Interviewer: The target is a Rieske Fe-S protein from Bacteroidota: MDRKEFLRLMGGSCLAAAGITTFFSGCTSIHKVSALISDNKLKLSKSEFSTDQEKLLEVVLVRATSLAFPIALYRINPKEYIALWMECTHKGCEVNAQPNYLVCPCHGSEFDSKGNVLQGPAETNLKTFNTSTDHENIYIHL

The starting nanobody, numbered sequentially along its chain, is: QVQLQESGGGLVQPGGSLRLSCAASGTSATVNFMGWYRQAPGKERELVASIDSGQPPEYAESVEGRFTISRDNVKNTLYLQMNSLKPEDTAMYYCRDFLTNSWGQGTQVTVSS

Structure prediction before any mutation:
Amino acid sequence: MDRKEFLRLMGGSCLAAAGITTFFSGCTSIHKVSALISDNKLKLSKSEFSTDQEKLLEVVLVRATSLAFPIALYRINPKEYIALWMECTHKGCEVNAQPNYLVCPCHGSEFDSKGNVLQGPAETNLKTFNTSTDHENIYIHL
Amino acid sequence: QVQLQESGGGLVQPGGSLRLSCAASGTSATVNFMGWYRQAPGKERELVASIDSGQPPEYAESVEGRFTISRDNVKNTLYLQMNSLKPEDTAMYYCRDFLTNSWGQGTQVTVSS
């Protein structure tokens, strides 16, 4: 990871040290998508991974009003996505998603973009949901 | 929102059986990711059994082999079959939908001679 890639990653994580006003372009959040539950699925367009500035995002957060946690949706390729329930398996805090991993702010558990535990105190992987795609859309099966 | 309604509690002698039901209703209600909890007087609420569609059910050690969690997707109902009941199983039993963090009102189970 070079210095520029590291700085972009930190800026995407909205990291602010106490007593330091960062001179990065400020904190940027992960792209959030609101979706409705229909037929026990969440539906979103593949275009949610595209931006004017960058062609493809690595992760988006999917929210629905009735769900207790968001779902991190990682893009592997145009037909393959991984959907992770963002409830930490240690004590149920909401994890923070990053392009390549997730981190629990409560006790420091870390998970890879497939939901596998990288670092405790969590001992079990994040819950996943099955996904499917068609030409334009991604479906998360709840 | 999802609404949950438990039933099937009651008074039973040791060694007896009860079957609890939890009817789920409301927009987008499912019984795919749910659990049964119990709370005895003076104790913390504890998970008793859980179901996650596509995975084997999980049980607390204290009930393993005696309780069976199951579901009916057509009726949108979660069940807890409780066999070989002991006085220690006396508690208020609640169902919970993990996706929405919704709770039922509970049903009392009392095991005494």

Designer: Every structure and binding outcome here is computed, not measured.

Interviewer: The first mutant carries p.Ser53Thr and p.Pro57Asn, at binder CDR2 positions with no steady hold on the target. Do they make a better binder?

Designer: No, predicted binding is about the same, so the starting design remains the parent, our best so far. The new side chains make no lasting contact either, which probably explains it.

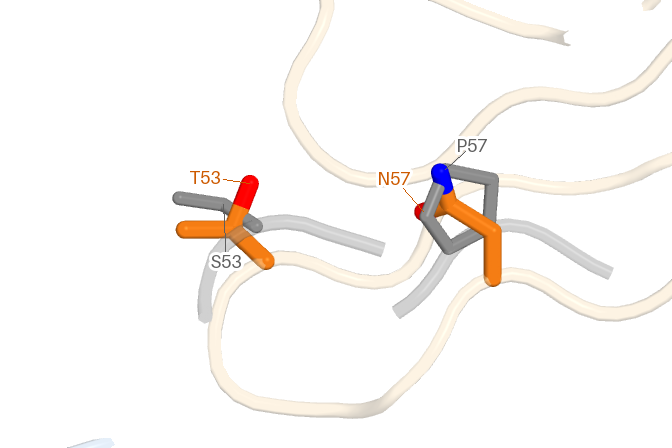
Mutations p.Ser53Thr and p.Pro57Asn, with old side chains gray and new ones orange; target residues, blue in close-ups, are too distant to appear here. The close-ups each come from a single predicted structure, whose polar contacts are dashed; a bond that most other predictions lack is treated as absent in the text.

Interviewer: In CDR1, Ser28 rests against target Ile37. In CDR3, Leu99 lies against target Trp85 and Phe129, with a backbone-to-backbone hydrogen bond to Ala68. Is binding enhanced by p.Ser28Val with p.Leu99Lys?

Designer: No, it is predicted to be greatly diminished, and no reliable bound arrangement emerges. Burying a charged lysine against aromatic rings is a plausible cause, though both mutations could contribute.

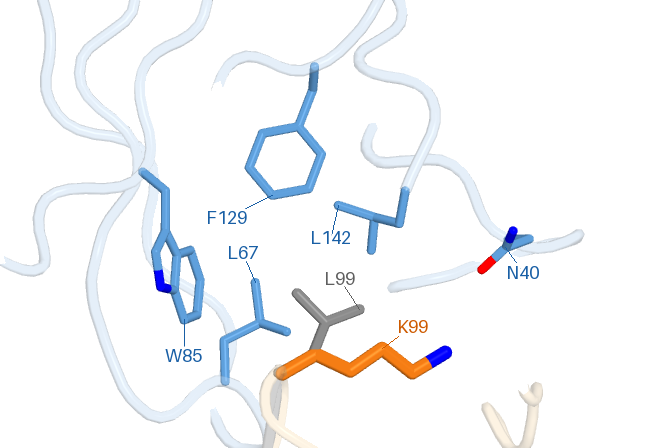
Mutation p.Leu99Lys, overlaid on the parent's pose, with target Asn40, Leu67, Trp85, Phe129 and Leu142.

Interviewer: At those same positions, what's the effect of p.Ser28Asn with p.Leu99Ile?

Designer: Negative, in the prediction. Both new residues keep the old contacts, and binder Asp52 adds packing against target Lys127, so the contacts don't explain the decline. Isoleucine branches nearer the backbone than leucine and may fit less comfortably.

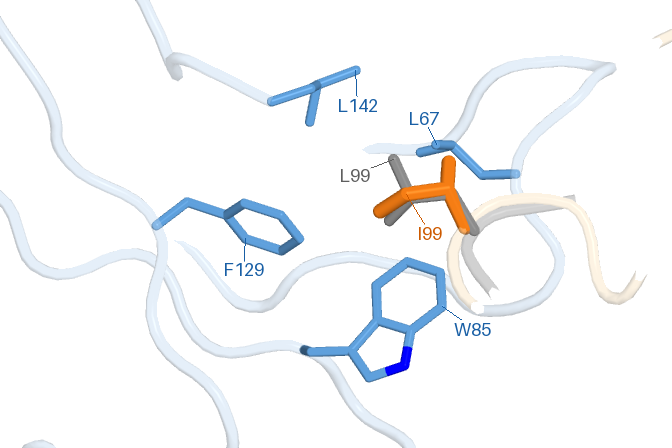
Mutation p.Leu99Ile among target Leu67, Trp85, Phe129 and Leu142.

Interviewer: Phe33 in CDR1 leans on target Lys127. What's the verdict on p.Phe33Asn, with p.Leu99Phe at the target's aromatic patch?

Designer: Unfavorable: much weaker predicted binding, with no convincing placement. Asparagine offers less nonpolar surface, while phenylalanine may be too bulky for the leucine's site.

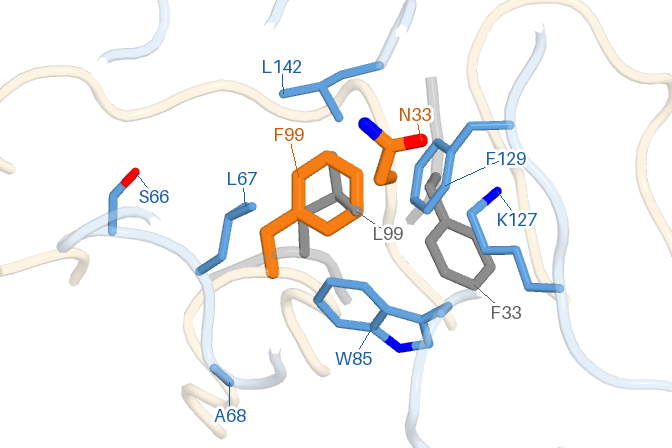
Mutations p.Leu99Phe and p.Phe33Asn, with target residues including Ala68, Trp85, Lys127 and Phe129.

Interviewer: Gln55 in CDR2 has no stable target partner. Does p.Gln55Ile, together with p.Leu99Ile, make a better binder?

Designer: No, a far worse one is predicted, and its position on the target is uncertain. Isoleucine at 99 is again suspect, but the contacts don't show why this pair fares so poorly.

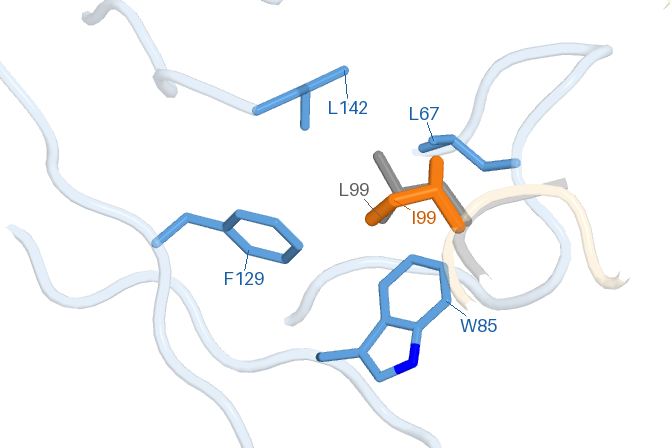
Mutation p.Leu99Ile beside target Leu67, Trp85, Phe129 and Leu142.

Interviewer: Is binding enhanced by p.Phe33Tyr and p.Leu99Ser, replacing the residues against target Lys127 and the aromatic patch?

Designer: No, modelled binding is sharply diminished, without a dependable complex. Small, polar serine probably leaves the patch poorly covered, though the tyrosine's share is unknown.

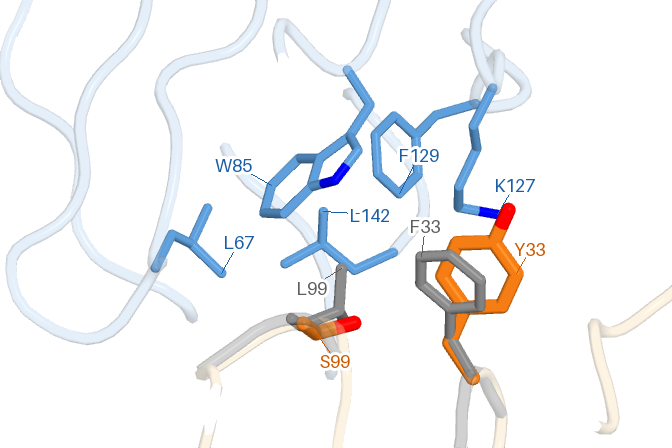
Mutations p.Leu99Ser and p.Phe33Tyr, overlaid on the parent's pose, with target residues including Trp85, Lys127 and Phe129.

Interviewer: Next to Leu99 in CDR3, Thr100 touches target Ser66. What's the effect of p.Leu99Val with p.Thr100Gln?

Designer: Strongly negative, as computed, with no clear docking position. Valine may not fill the leucine's space, and the longer glutamine may fit poorly beside target Ser66.

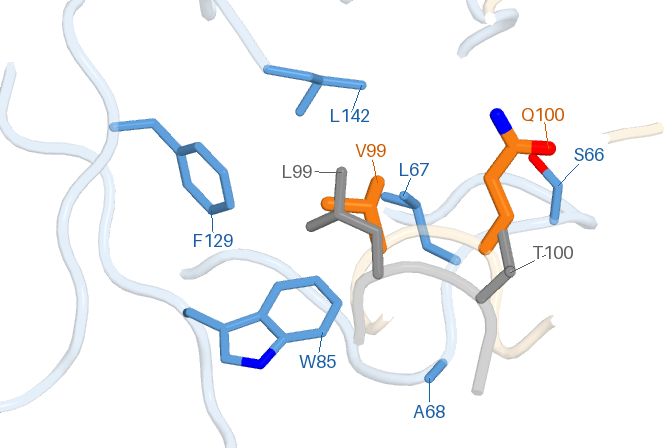
Mutations p.Leu99Val and p.Thr100Gln, with target residues including Ser66, Trp85 and Phe129.

Interviewer: Asn32 in CDR1 hydrogen-bonds to the backbone of target Leu142. What's the verdict on p.Asn32Pro with p.Leu99Ile?

Designer: Unfavorable: binding is expected to be far weaker, and the complex is uncertain. Proline lacks asparagine's hydrogen-bonding side chain and restricts the loop, perhaps compounding a poor fit at 99.

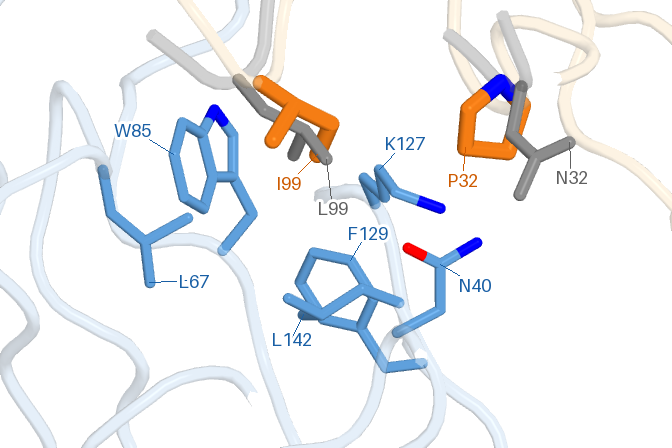
Mutations p.Leu99Ile and p.Asn32Pro, with target residues including Asn40, Trp85, Phe129 and Leu142.

Interviewer: In CDR1, Thr30 meets target Asn40, and Phe33 meets target Lys127. Do p.Thr30Ala and p.Phe33Lys make a better binder?

Designer: No, a much worse one by prediction, with no trustworthy placement. The new lysine may repel target Lys127, while alanine offers less surface for packing.

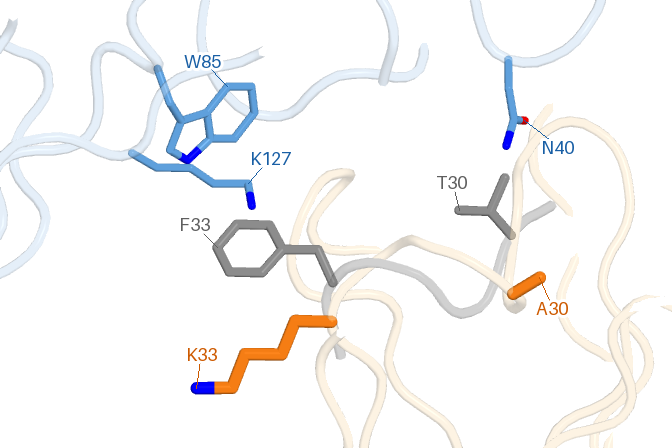
Mutations p.Phe33Lys and p.Thr30Ala with target Asn40, Trp85 and Lys127.

Interviewer: Is binding enhanced by p.Ser28Asn and p.Thr30Val, where the parent touches target Ile37 and Asn40?

Designer: No, predicted binding is essentially unaltered. Both contacts persist, suggesting that these positions tolerate modest changes. It also hints that isoleucine caused the earlier decline with p.Ser28Asn and p.Leu99Ile.

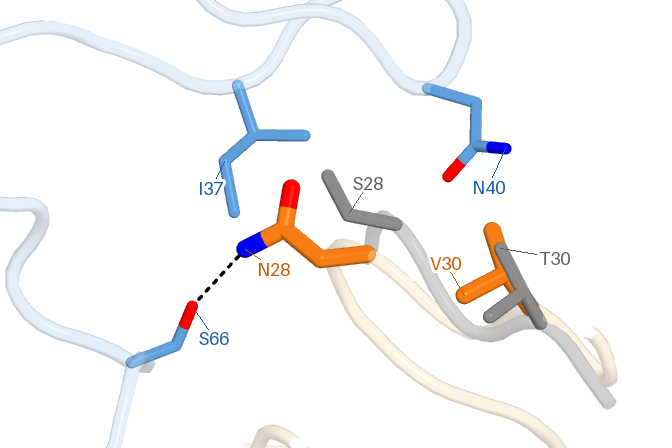
Mutations p.Ser28Asn and p.Thr30Val with target Ile37, Asn40 and Ser66.

Interviewer: What's the effect of p.Thr30Asp and p.Thr100Asp, replacing the threonines against target Asn40 and Ser66?

Designer: Very negative in the prediction, with no credible bound structure. Aspartate is costly to remove from water, and neither target partner offers a compensating charge, which may be why. The starting design is still the parent.

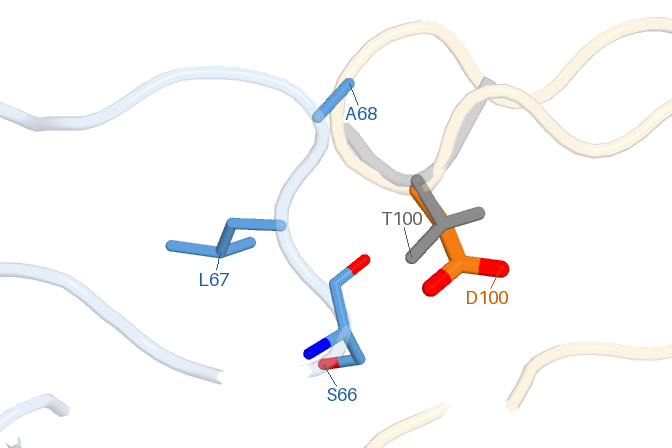
Mutation p.Thr100Asp, overlaid on the parent's pose, with target Ser66, Leu67 and Ala68.

Interviewer: Asp52 in CDR2 forms a salt bridge with target Lys127, and Phe98 in CDR3 grazes target Ala68 and Trp85. What's the verdict on p.Asp52Phe with p.Phe98Tyr?

Designer: Favorable: much stronger predicted binding, and this mutant becomes the parent. The binder shifts, with its Phe52 against target Trp85, Lys127, Thr128 and Phe129, and its Tyr98 against target Lys127. Binder Phe33 now meets target Phe129 and Leu142, and framework Glu44 forms a salt bridge with target Lys91. The CDR1 contacts with target Ile37, Asn40 and the Leu142 backbone disappear. Broader coverage of the aromatic patch plausibly outweighs those losses and the old salt bridge, though neither mutation is tested alone.

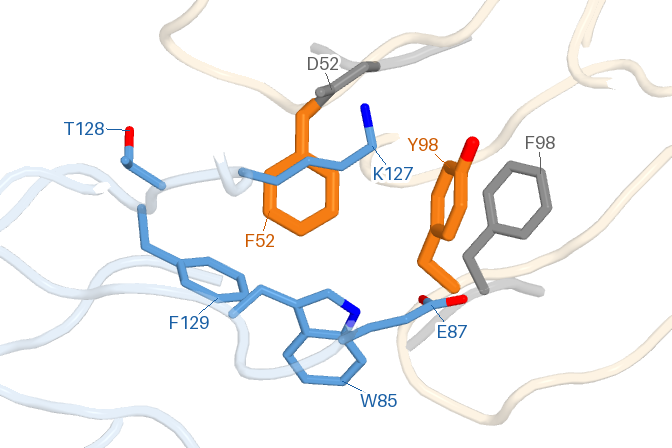
Mutations p.Asp52Phe and p.Phe98Tyr with target Trp85, Glu87, Lys127, Thr128 and Phe129.

Interviewer: Binder Phe33 and Phe52 now both touch target Phe129. Do p.Phe33Tyr and p.Phe52Leu make a better binder?

Designer: No, a far worse one, as modelled. Tyr33 keeps its packing and adds a hydrogen bond to the backbone of target His141, but Leu52 retains only target Lys127. That lysine also loses a hydrogen bond from binder Ser50 and a salt bridge with binder Glu58. Leucine seems unable to span the surface the ring covers.

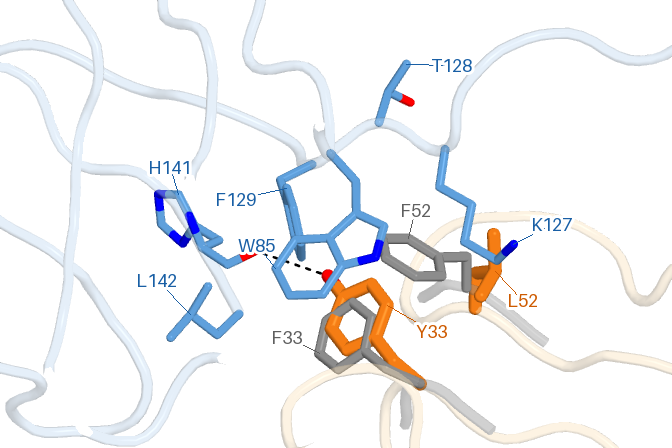
Mutations p.Phe33Tyr and p.Phe52Leu, with target residues including Trp85, Lys127, Phe129 and His141.

Interviewer: Ala29 in CDR1 makes no steady contact, while binder Tyr98 rests on target Lys127. Is binding enhanced by p.Ala29Ser with p.Tyr98Leu?

Designer: No, it is computed to be essentially unaltered, so the parent stays. Ser29 remains unengaged, Leu98 only brushes target Trp85, and binder Ser50 loses its bond to target Lys127. Apparently neither that bond nor a ring at 98 is essential.

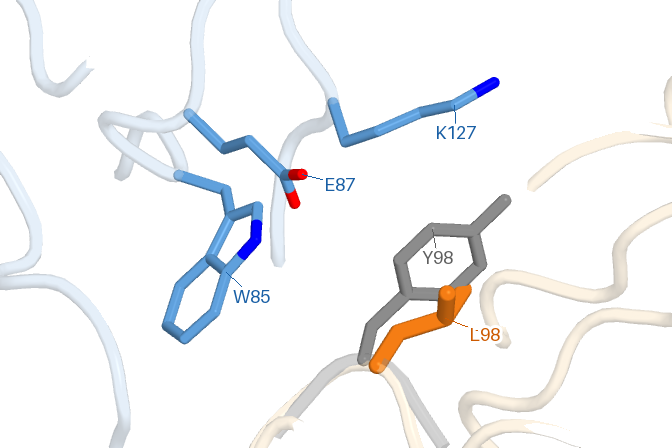
Mutation p.Tyr98Leu with target Trp85, Glu87 and Lys127.

Interviewer: Binder Ser53 just skims target Thr128. What's the effect of p.Ser53Gln with p.Tyr98Thr, again replacing the ring against target Lys127?

Designer: Positive, by prediction, and both mutations pass into the new parent. Thr98 settles against target Trp85, while Gln53 still only skims target Thr128. Target Lys127 gains packing from binder Gln55 and loses the bond from binder Ser50. A smaller residue at 98 may let the loops sit better, but the gain belongs to the pair.

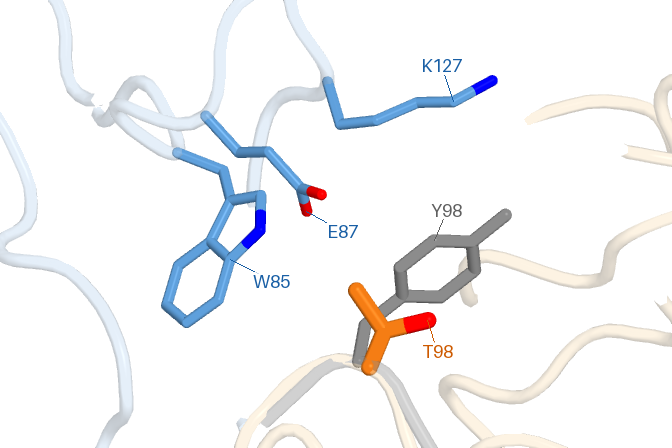
Mutation p.Tyr98Thr with target Trp85, Glu87 and Lys127.

Interviewer: Binder Leu99 now nestles among target Leu67, Trp85, Phe129 and Leu142, sharing the last two with binder Phe33. What's the verdict on p.Phe33Ile with p.Leu99Ile?

Designer: Unfavorable: weaker predicted binding. Ile33 keeps its partners, but Ile99 loses target Leu142, and binder Phe52 and Gln55 stop packing against target Trp85 and Lys127, respectively. Binder Gln53 gains packing with target Phe129 and hydrogen bonds to the target backbone at Asn130 and His141. Those additions apparently cannot offset a looser hydrophobic core.

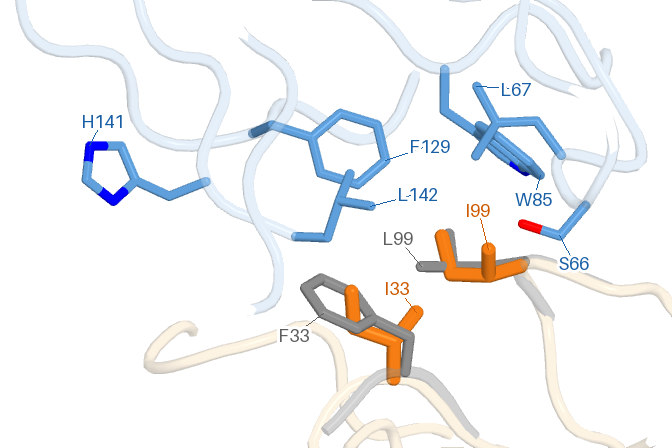
Mutations p.Leu99Ile and p.Phe33Ile, with target residues including Leu67, Trp85, Phe129 and Leu142.

Interviewer: Gly54 in CDR2 scarcely reaches target Asn130. Does p.Gly54Tyr, with p.Leu99Val in that core, make a better binder?

Designer: No, a much worse one is expected. Tyr54 adds no real contact, Val99 loses target Leu142, and binder Gln55 no longer leans on target Lys127. Valine is probably too short, and replacing glycine may strain the loop.

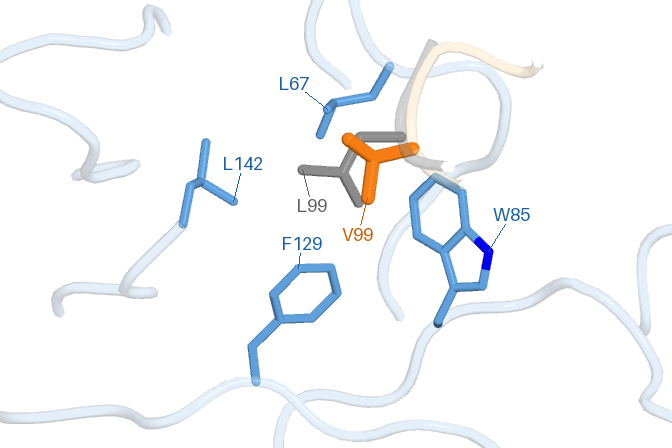
Mutation p.Leu99Val with target Leu67, Trp85, Phe129 and Leu142.

Interviewer: Is binding enhanced by p.Phe33Gln and p.Phe52Leu, replacing both rings against target Phe129?

Designer: No, predicted binding is greatly diminished. Both new residues touch only target Lys127, with Gln33 hydrogen-bonding to it. Binder Gln55 loses its packing there and its bond to the backbone of target Thr128, and binder Glu58 loses its salt bridge. Uncovering the hydrophobic patch is the likely cost.

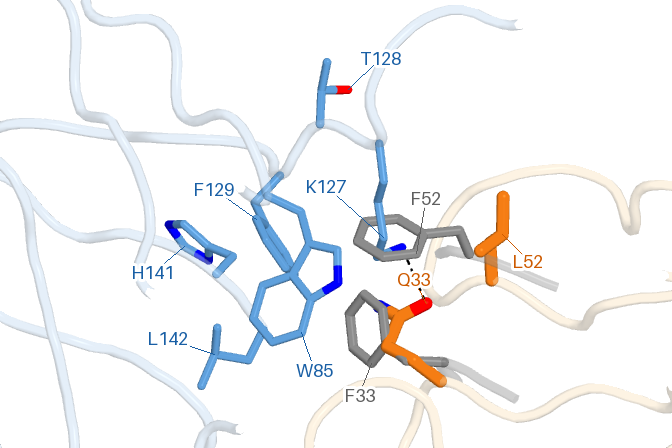
Mutations p.Phe33Gln and p.Phe52Leu, with target residues including Trp85, Lys127, Thr128 and Phe129.

Interviewer: Which design is best overall?

Designer: The one carrying p.Asp52Phe, p.Ser53Gln and p.Phe98Thr relative to the start. Its predicted binding is far better than the starting design's, and its interface is modelled with confidence.

Its sequence is: QVQLQESGGGLVQPGGSLRLSCAASGTSATVNFMGWYRQAPGKERELVASIFQGQPPEYAESVEGRFTISRDNVKNTLYLQMNSLKPEDTAMYYCRDTLTNSWGQGTQVTVSS

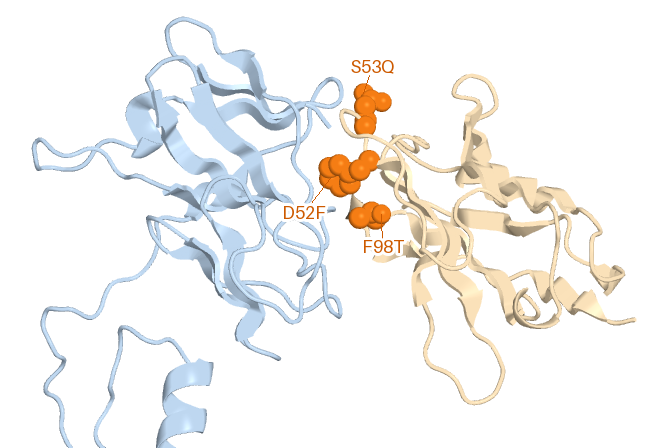
The final complex, with the target pale blue, the binder pale orange and side chains that differ from the start as orange spheres.

Interviewer: What does this target want from a binder?

Designer: The predictions favor close hydrophobic coverage of target Leu67, Trp85, Phe129 and Leu142. The binder supplies it with phenylalanines at 33 and 52 and leucine at 99, whose backbone hydrogen-bonds to target Ala68. A compact threonine at 98 fits beside target Trp85.

Polar contacts surround that core. Binder Glu44, Glu58 and Arg96 form salt bridges with target Lys91, Lys127 and Glu87, respectively, and binder Gln55 bonds to the backbone of target Thr128, though their individual worth is untested.

The predictions argue against shrinking Phe52 to leucine, or replacing Phe33 or Leu99, even with similar residues. Every such mutant fares worse, although each carries a second mutation. They favor preserving that hydrophobic fit over gaining hydrogen bonds at its expense.